# Fitting a minibinder to UPF0178 protein Sbal_1771

The surface this binder covers is mainly a helix and the loop after it on the target, UPF0178 protein Sbal_1771 from Shewanella baltica. All structures and binding effects here are computed rather than measured.

Target sequence: MSDYKIWVDADACPNPIKEILFRAAERKALPLVLVANQMIRVPPSPYINQIRVGAGFDVADQYIVDHVEPTHLVITADIPLAALIIEKGALALNPRGELYTVDNIKQKLTMRDFMEDLRGSGVHTGGPDSFSQADKQAFANSLDKWLVRV

Starting binder: MSKKEKKKEITKIQDEREIAVKKALLKWYKKHLIGKPGGKEIYILMYKQITKEFKEAKESLLKEVDQ

Computed backbone of the complex, before any changes:
């Protein structure tokens, strides 16, 4: 039995990333589940499903955490969610191509905490760059590496 | 106003911001990480990440001036 599955924290997932995931799901016959509080357009497919959750902060996150298994991959930019996924023994992939693992998640959480305190102290760090073609390529490359195990 | 003068100003601003962030990081390390198992290794990784991010931001801004 194949236990591989991809979960998407879809409220903040860029459309080009969703398109990559749709193609991968079809190519690999791989279950793909998009979780959001808004309805998302998905292609008709036996592999691609959407779950709409109720309004409220962290409702989508909690649904994913409750259902994720160690062979699953979660697509998210939310570092606290990624940390919970890693605790469950699974992997998390950022839409910009960074894979979160047991080896790097502590540093990523610590950096997030530092940056939050830095903003509170009045030091300007600038805003995030817009989502680029380089980001899209990095995501595709990281996803392909994970897909080898499927 | 020249491209050369704009590039020097960008470099100065980004270097000053990088120093400020790194000073804040050292203070953070002393407050939260010093004496903890793995704390120094985390600090070094954070320091390297900040260095990389400022390098990339500076390169992007300088490239924009050339256009």
């Amino acid at each position: 039995m194949s236990d591989y599955k991809i979960w998407v924290d879809a409220d903040a997932c860029p459309n080009p990333i969703k398109e990559i995931l749709f193609r991968a799901a079809e190519r690999k016959a791989l279950p793909l589940v998009l979780v959001a509080n808004q309805m998302i357009r998905v292609p008709p497919s036996p592999y691609i499903n959407q779950i709409r959750v109720g309004a409220g902060f962290d409702v989508a996150d909690q649904y994913i955490v409750d259902h994720v298994e160690p062979t699953h991959l979660v697509i998210t930019a939310d570092i606290p969610l990624a940390a919970l996924i890693i605790e469950k023994g699974a992997l998390a992939l950022n839409p910009r191509g960074e894979l979160y693992t047991v080896d790097n998640i502590k540093q990523k959480l610590t950096m997030r905490d530092f940056m939050e305190d830095l903003r509170g102290s009045g030091v300007h760090t600038g805003g995030p760059d817009s989502f680029s073609q380089a980001d899209k390529q990095a995501f595709a490359n990281s996803l392909d590496k994970w897909l080898v195990r499927v | 106003m020249s491209k050369k003068e704009k590039k020097k100003e960008i470099t100065k601003i980004q270097d000053e911001r990088e120093i400020a962030v790194k000073k804040a990081l050292l203070k953070w390390y002393k407050k939260h990480l010093i004496g903890k198992p793995g704390g120094k290794e985390i600090y070094i990784l954070m320091y390297k990440q900040i260095t990389k991010e400022f390098k990339e931001a500076k390169e992007s801004l300088l490239k924009e001036v050339d256009q």

The binder has 67 residues, so all higher numbers belong to the target. Its first helix sets Val21, Ala24, Leu25 and Trp28 against target Phe114. Its second lays Ile42, Leu45, Met46, Gln49 and Ile50 along the target helix, from Lys106 to Phe114. This design is the first running best.

## R17K, L45G and M46E

Problem: How do R17K, L45G and M46E affect binding?

Solution: The variant is predicted to bind far more weakly, with no reliable pose. Leu45 rested on target Gln107, and Met46 on Thr110, Met111 and Phe114. Glycine removes a side chain and glutamate brings charge to a greasy patch, so either could hurt.

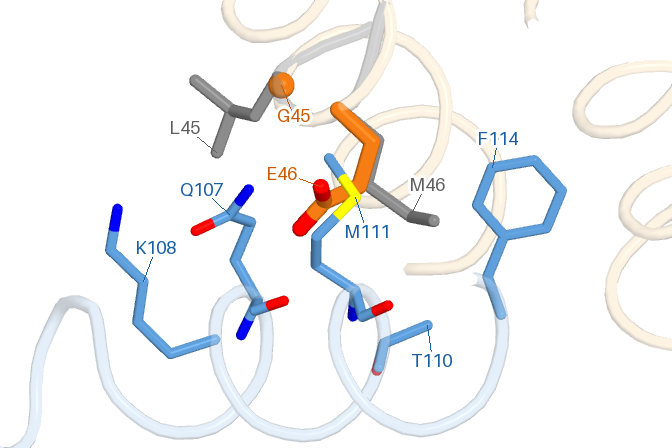
M46E and L45G are overlaid on the earlier pose near target Gln107, Met111 and Phe114, with old side chains gray, new ones orange and target residues blue. Dashes in these pictures mark polar contacts in a single prediction; the text goes by what most predictions agree on, which may be fewer bonds.

## I42V and Q49S

Problem: What follows from shortening two side chains with I42V and Q49S?

Solution: This pair is predicted to bind more weakly. Val42 still meets target Lys106 and Thr110 and adds Gln107. Ser49, probably too short, loses glutamine's hydrogen bond to Gln107 and only grazes Met111.

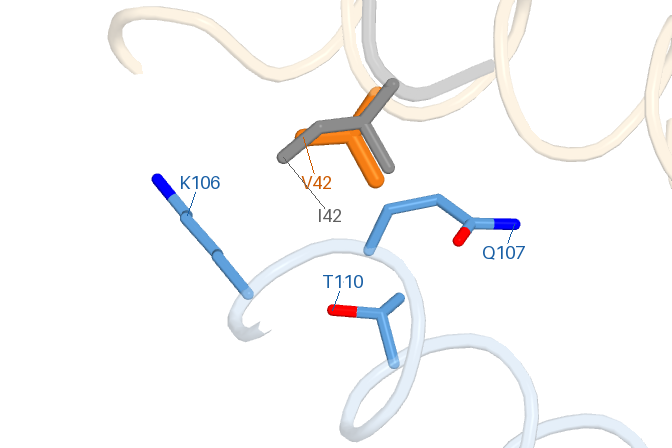
I42V is shown beside target Lys106, Gln107 and Thr110.

## Q49E, F54Y and S60R

Problem: What do Q49E, F54Y and S60R do together?

Solution: Predicted to bind more tightly, this variant becomes the running best. Glu49 keeps the hydrogen bond to target Gln107 and adds a salt bridge with Lys108. Two previously unengaged positions reach the target loop: Tyr54 hydrogen-bonds to the Thr125 backbone, and Arg60 pairs with Asp129. Any of these may contribute.

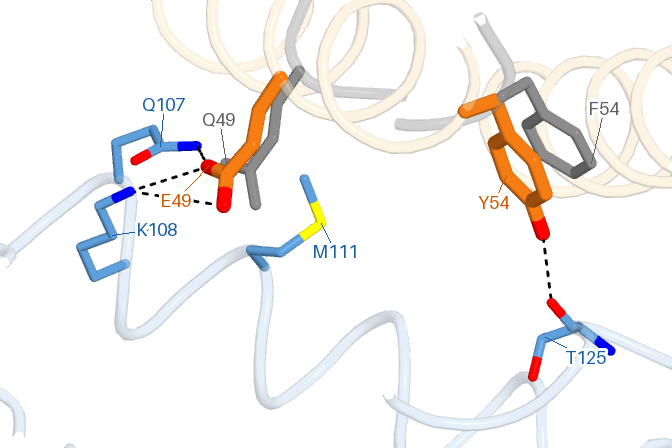
Q49E and F54Y appear with target Gln107, Lys108, Met111 and Thr125.

## R17Q and E49R

Problem: How does R17Q fare with the charge reversal E49R?

Solution: The design is predicted to bind far more weakly. Arg49 finds a salt bridge with target Glu98 but sits near Lys108, which probably repels it. Gln17 brushes less of the loop than arginine did, and binder Tyr54 loses its hydrogen bond.

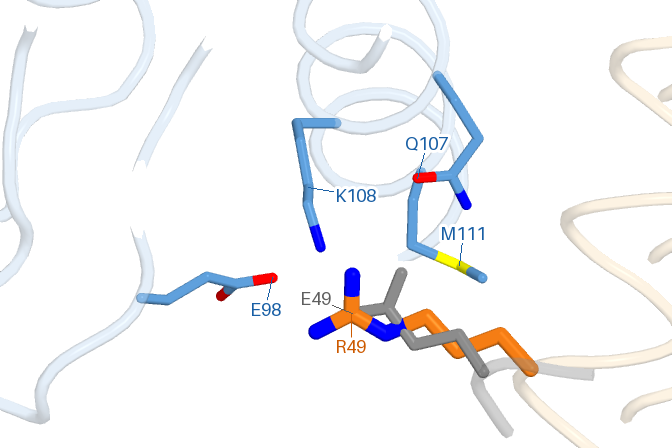
E49R is drawn among target Glu98, Gln107, Lys108 and Met111.

## L25I, M46R and R60N

Problem: What happens with L25I, M46R and R60N?

Solution: This combination is predicted to bind far more weakly and cannot be placed with confidence. Charged Arg46 plausibly suits target Met111 and Phe114 poorly, though the variant also reshapes a Phe114 contact at position 25 and removes Asp129's partner.

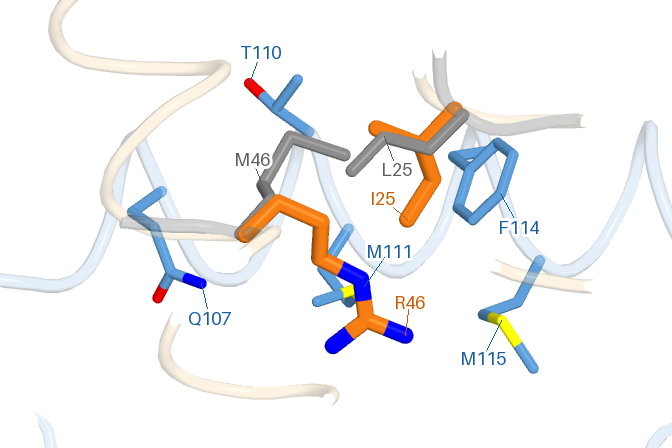
M46R and L25I are overlaid on the earlier pose near target Thr110, Met111 and Phe114.

## R17K and M46Q

Problem: Do R17K and M46Q, which preserve charge, change anything?

Solution: The variant is predicted to bind far more weakly, without a dependable pose. Arg17 only skimmed the target loop, whereas Met46 lay against Gln107, Thr110, Met111 and Phe114. Glutamine's polarity is therefore the likelier cause, although it is not tested alone.

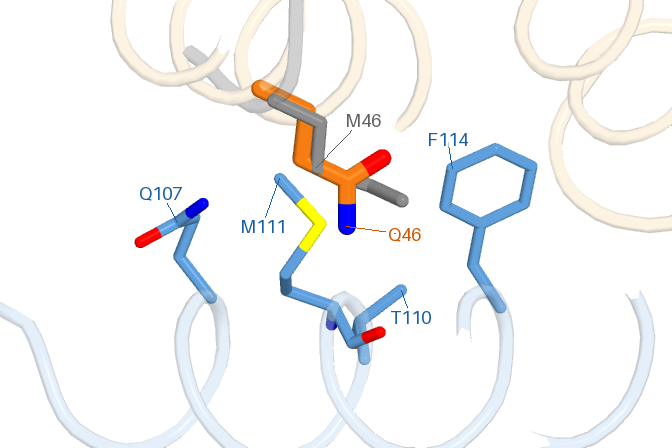
M46Q is shown with target Gln107, Thr110, Met111 and Phe114.

## L25Y and I42Y

Problem: What comes of two tyrosines, L25Y and I42Y?

Solution: With both, the design is predicted to bind far more weakly, and its placement is uncertain. Leu25 touched target Phe114, and Ile42 touched Lys106 and Thr110. The rings may be too bulky there.

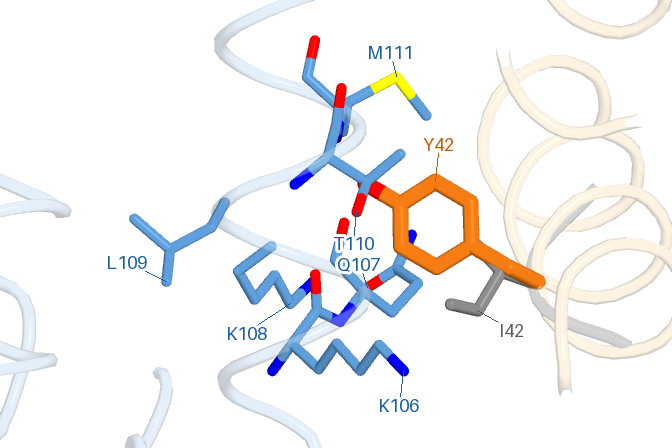
I42Y is overlaid on the earlier pose along target Lys106 through Met111.

## I42M and R60S

Problem: Where do I42M and R60S lead?

Solution: The variant is predicted to bind about as tightly, so the running best stays. Met42 adds contact with target Gln107, while the Asp129 salt bridge disappears and binder Leu33 leaves Thr110. Gains and losses may cancel.

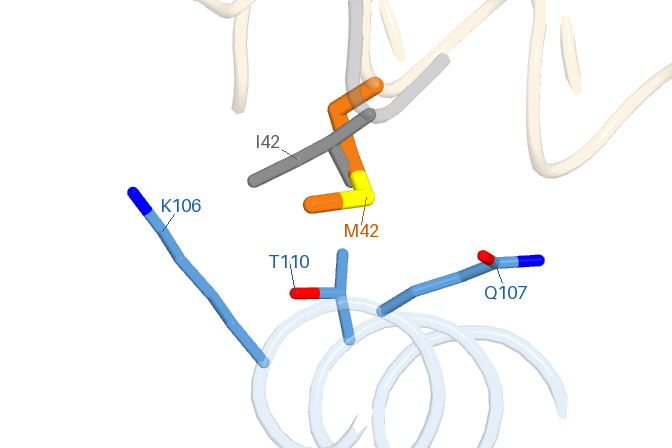
I42M appears beside target Lys106, Gln107 and Thr110.

## I42M and E53M

Problem: What if I42M comes with E53M instead?

Solution: This version is predicted to bind more tightly and becomes the running best. Met42 again adds target Gln107 as binder Leu33 leaves Thr110, but Arg60 is retained. Met53 lightly touches target Met115, where glutamate had no steady partner. Neither substitution earns sole credit.

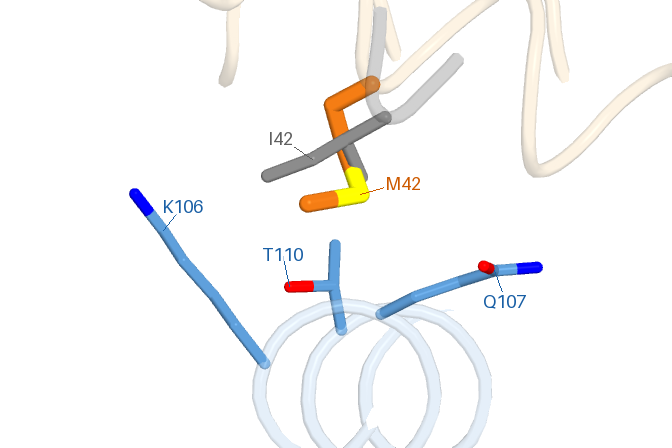
I42M is drawn against target Lys106, Gln107 and Thr110.

## H32R, M46N and I50M

Problem: How does the interface respond to H32R, M46N and I50M?

Solution: The variant is predicted to bind far more weakly, and no convincing pose emerges. His32 only grazed target Asp117, but Met46 and Ile50 both covered Met111. Short, polar Asn46 probably cannot replace that hydrophobic packing.

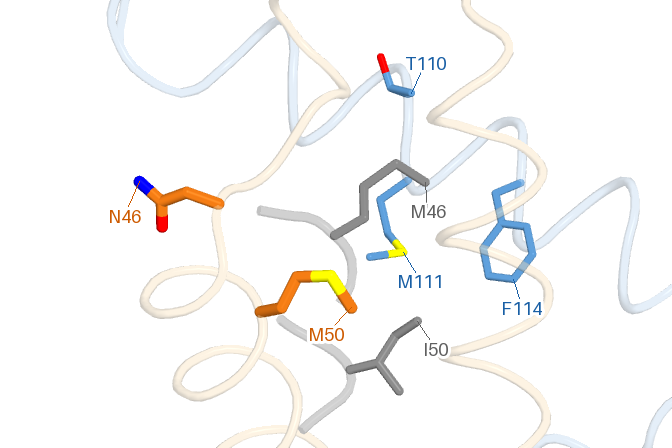
M46N and I50M are overlaid on the earlier pose near target Thr110, Met111 and Phe114.

## A20V and W28D

Problem: What is the effect of A20V and W28D?

Solution: The design is predicted to bind about equally well and is not carried forward. Trp28 spanned target Thr110, Asp113, Phe114 and Asp117, hydrogen-bonding to the last, while Asp28 keeps only Phe114. Val20, like alanine, skims Val123, and binder Ala24 gains Leu118. The contacts do not explain this tolerance well.

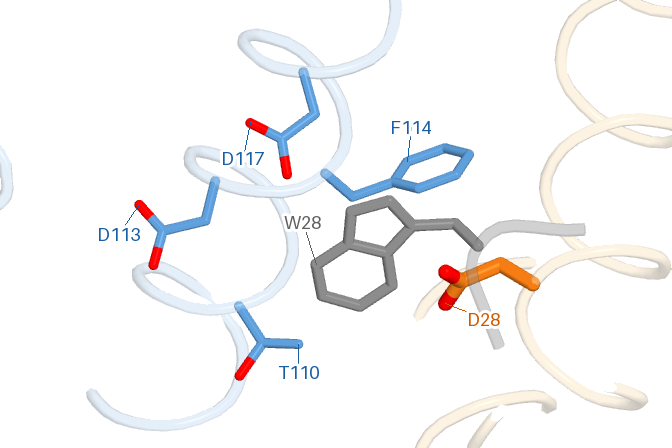
W28D is shown with target Thr110, Asp113, Phe114 and Asp117.

## L25Q and E49F

Problem: How do the polarity swaps L25Q and E49F turn out?

Solution: This variant is predicted to bind far more weakly. Phe49 still lies on target Met111 but forfeits the Gln107 hydrogen bond and Lys108 salt bridge. Gln25 stays against Phe114, probably a poorer match for that ring than leucine.

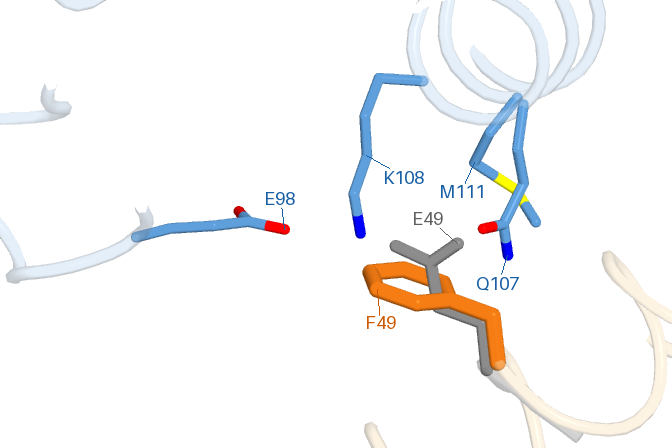
E49F appears among target Glu98, Gln107, Lys108 and Met111.

## L25E and I50L

Problem: What do L25E and I50L bring?

Solution: The pair is predicted to bind more weakly. Leu50 extends from target Met111 to Phe114, and binder Ala24 gains Leu118. The cost of holding charged Glu25 against Phe114 may outweigh this extra packing.

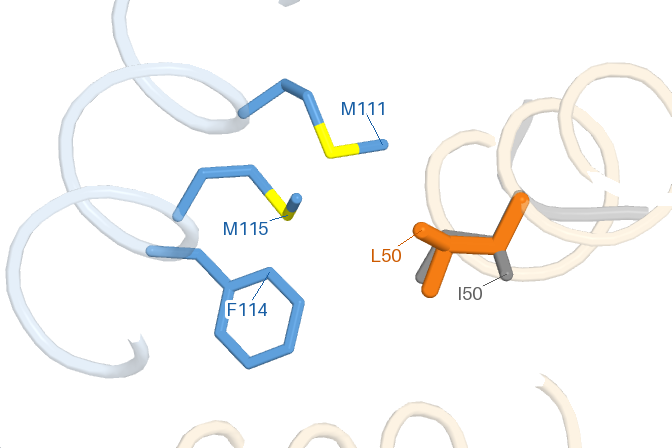
I50L is drawn near target Met111, Phe114 and Met115.

## R17N and A24K

Problem: Which way do R17N and A24K move binding?

Solution: The variant is predicted to bind more weakly. Asn17 loses arginine's contact with target Gly126. Lys24 reaches beyond alanine's Phe114 to Leu118 and Val123, but these hydrophobic neighbors may accommodate its charge poorly.

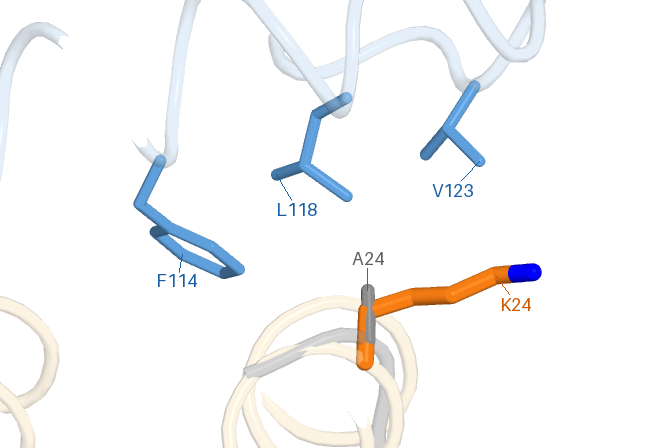
A24K is shown beside target Phe114, Leu118 and Val123.

## L25F and H32N

Problem: How does L25F fare alongside H32N?

Solution: Together they yield a design predicted to bind more weakly. Phe25 still meets target Phe114, but binder Ala24 no longer does, perhaps displaced by the larger ring. Asn32 also gives up histidine's faint contact with Asp117.

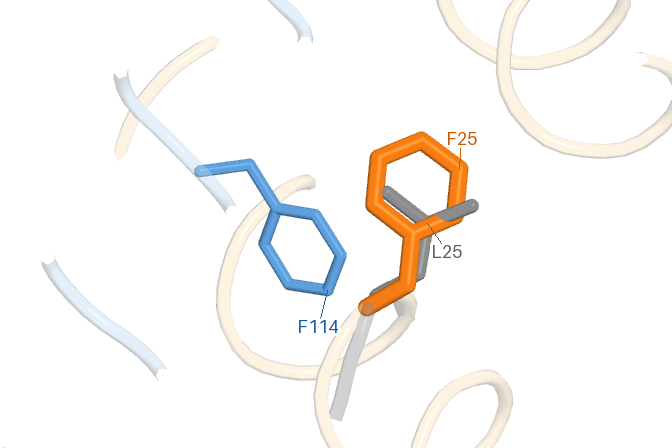
L25F appears next to target Phe114.

## L25I and W28V

Problem: What results from L25I and W28V?

Solution: The design is predicted to bind far more weakly, with no trustworthy pose. Both original residues lay on target Phe114, and both replacements branch near the backbone, which helices tend to disfavor. Since a variant containing W28D held level, losing tryptophan seems an incomplete explanation.

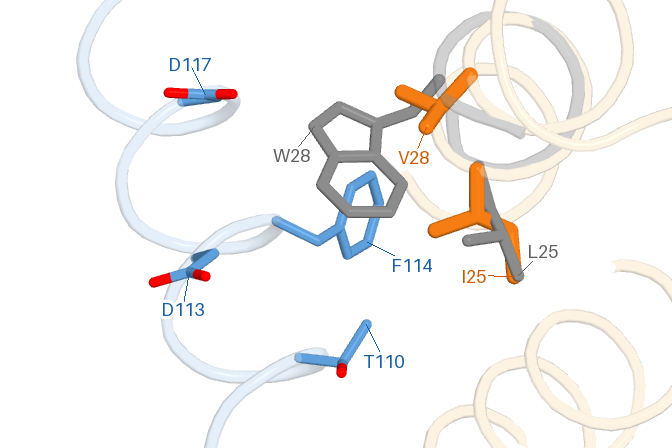
W28V and L25I are overlaid on the earlier pose near target Thr110, Asp113, Phe114 and Asp117.

## Y54F and R60M

Problem: What changes with Y54F and R60M?

Solution: This variant is predicted to bind more weakly. Phe54 touches target Thr125 but lacks the hydroxyl to bond with its backbone. That may matter more than Met60 losing contact, since Arg60 only brushes Ser132 and Asp135 in the running best.

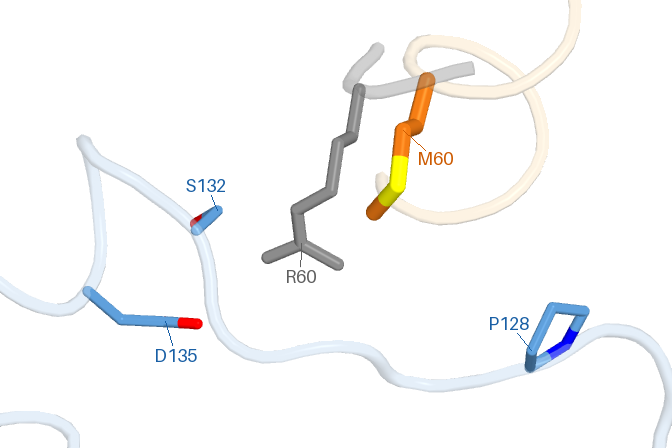
R60M is drawn with target Pro128, Ser132 and Asp135.

## R17Y and A57R

Problem: How do R17Y and A57R compare with the running best?

Solution: The variant is predicted to bind more tightly, and both substitutions are kept. Tyr17 covers target His124, Thr125 and Gly126, where arginine met only Gly126. Unlike alanine, Arg57 reaches the loop, hydrogen-bonding to the Thr125 backbone and forming a salt bridge with Asp129. Both plausibly help.

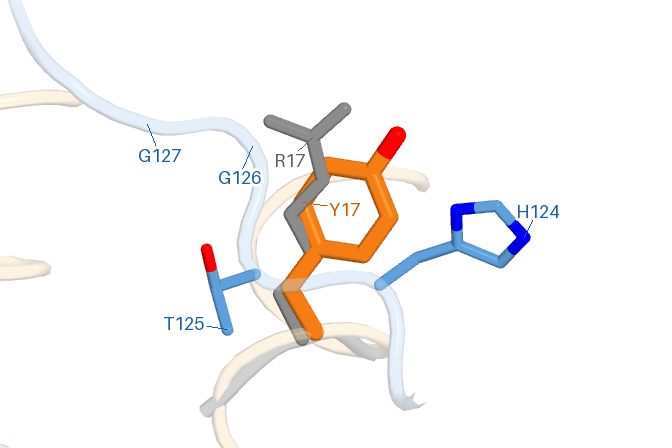
R17Y is shown along target His124, Thr125, Gly126 and Gly127.

## What this target wants

The overall best carries R17Y, I42M, Q49E, E53M, F54Y, A57R and S60R, and is predicted to bind far more tightly than the start, with a confidently modelled interface.

Final binder: MSKKEKKKEITKIQDEYEIAVKKALLKWYKKHLIGKPGGKEMYILMYKEITKMYKERKERLLKEVDQ

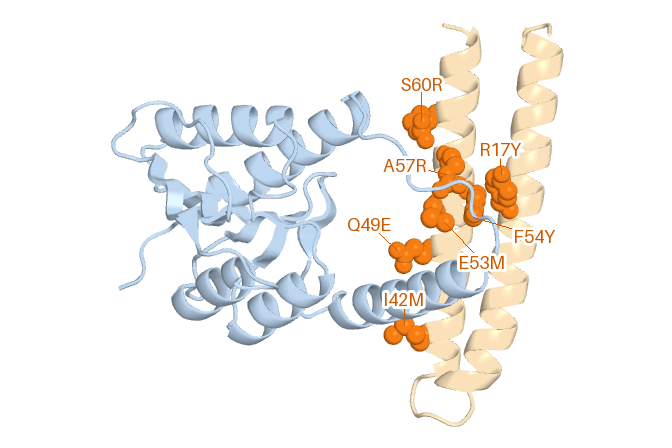
The final complex shows the target in pale blue and the binder in pale orange, with substituted side chains as orange spheres.

The predictions favor a hydrophobic center, with binder Val21, Ala24, Leu25, Met46 and Ile50 covering target Met111 and Phe114, and flexible Met42 alongside. Trp28 makes broad contact but appears replaceable. Around this center, they favor glutamate at 49 for target Gln107 and Lys108, tyrosines at 17 and 54 for the loop around Thr125, and arginines at 57 and 60 for Asp129.

They disfavor polar or charged residues at 46, replacements for Leu25, and short, positive or aromatic side chains at 49. Because the substitutions always come in groups, each of these preferences remains an inference.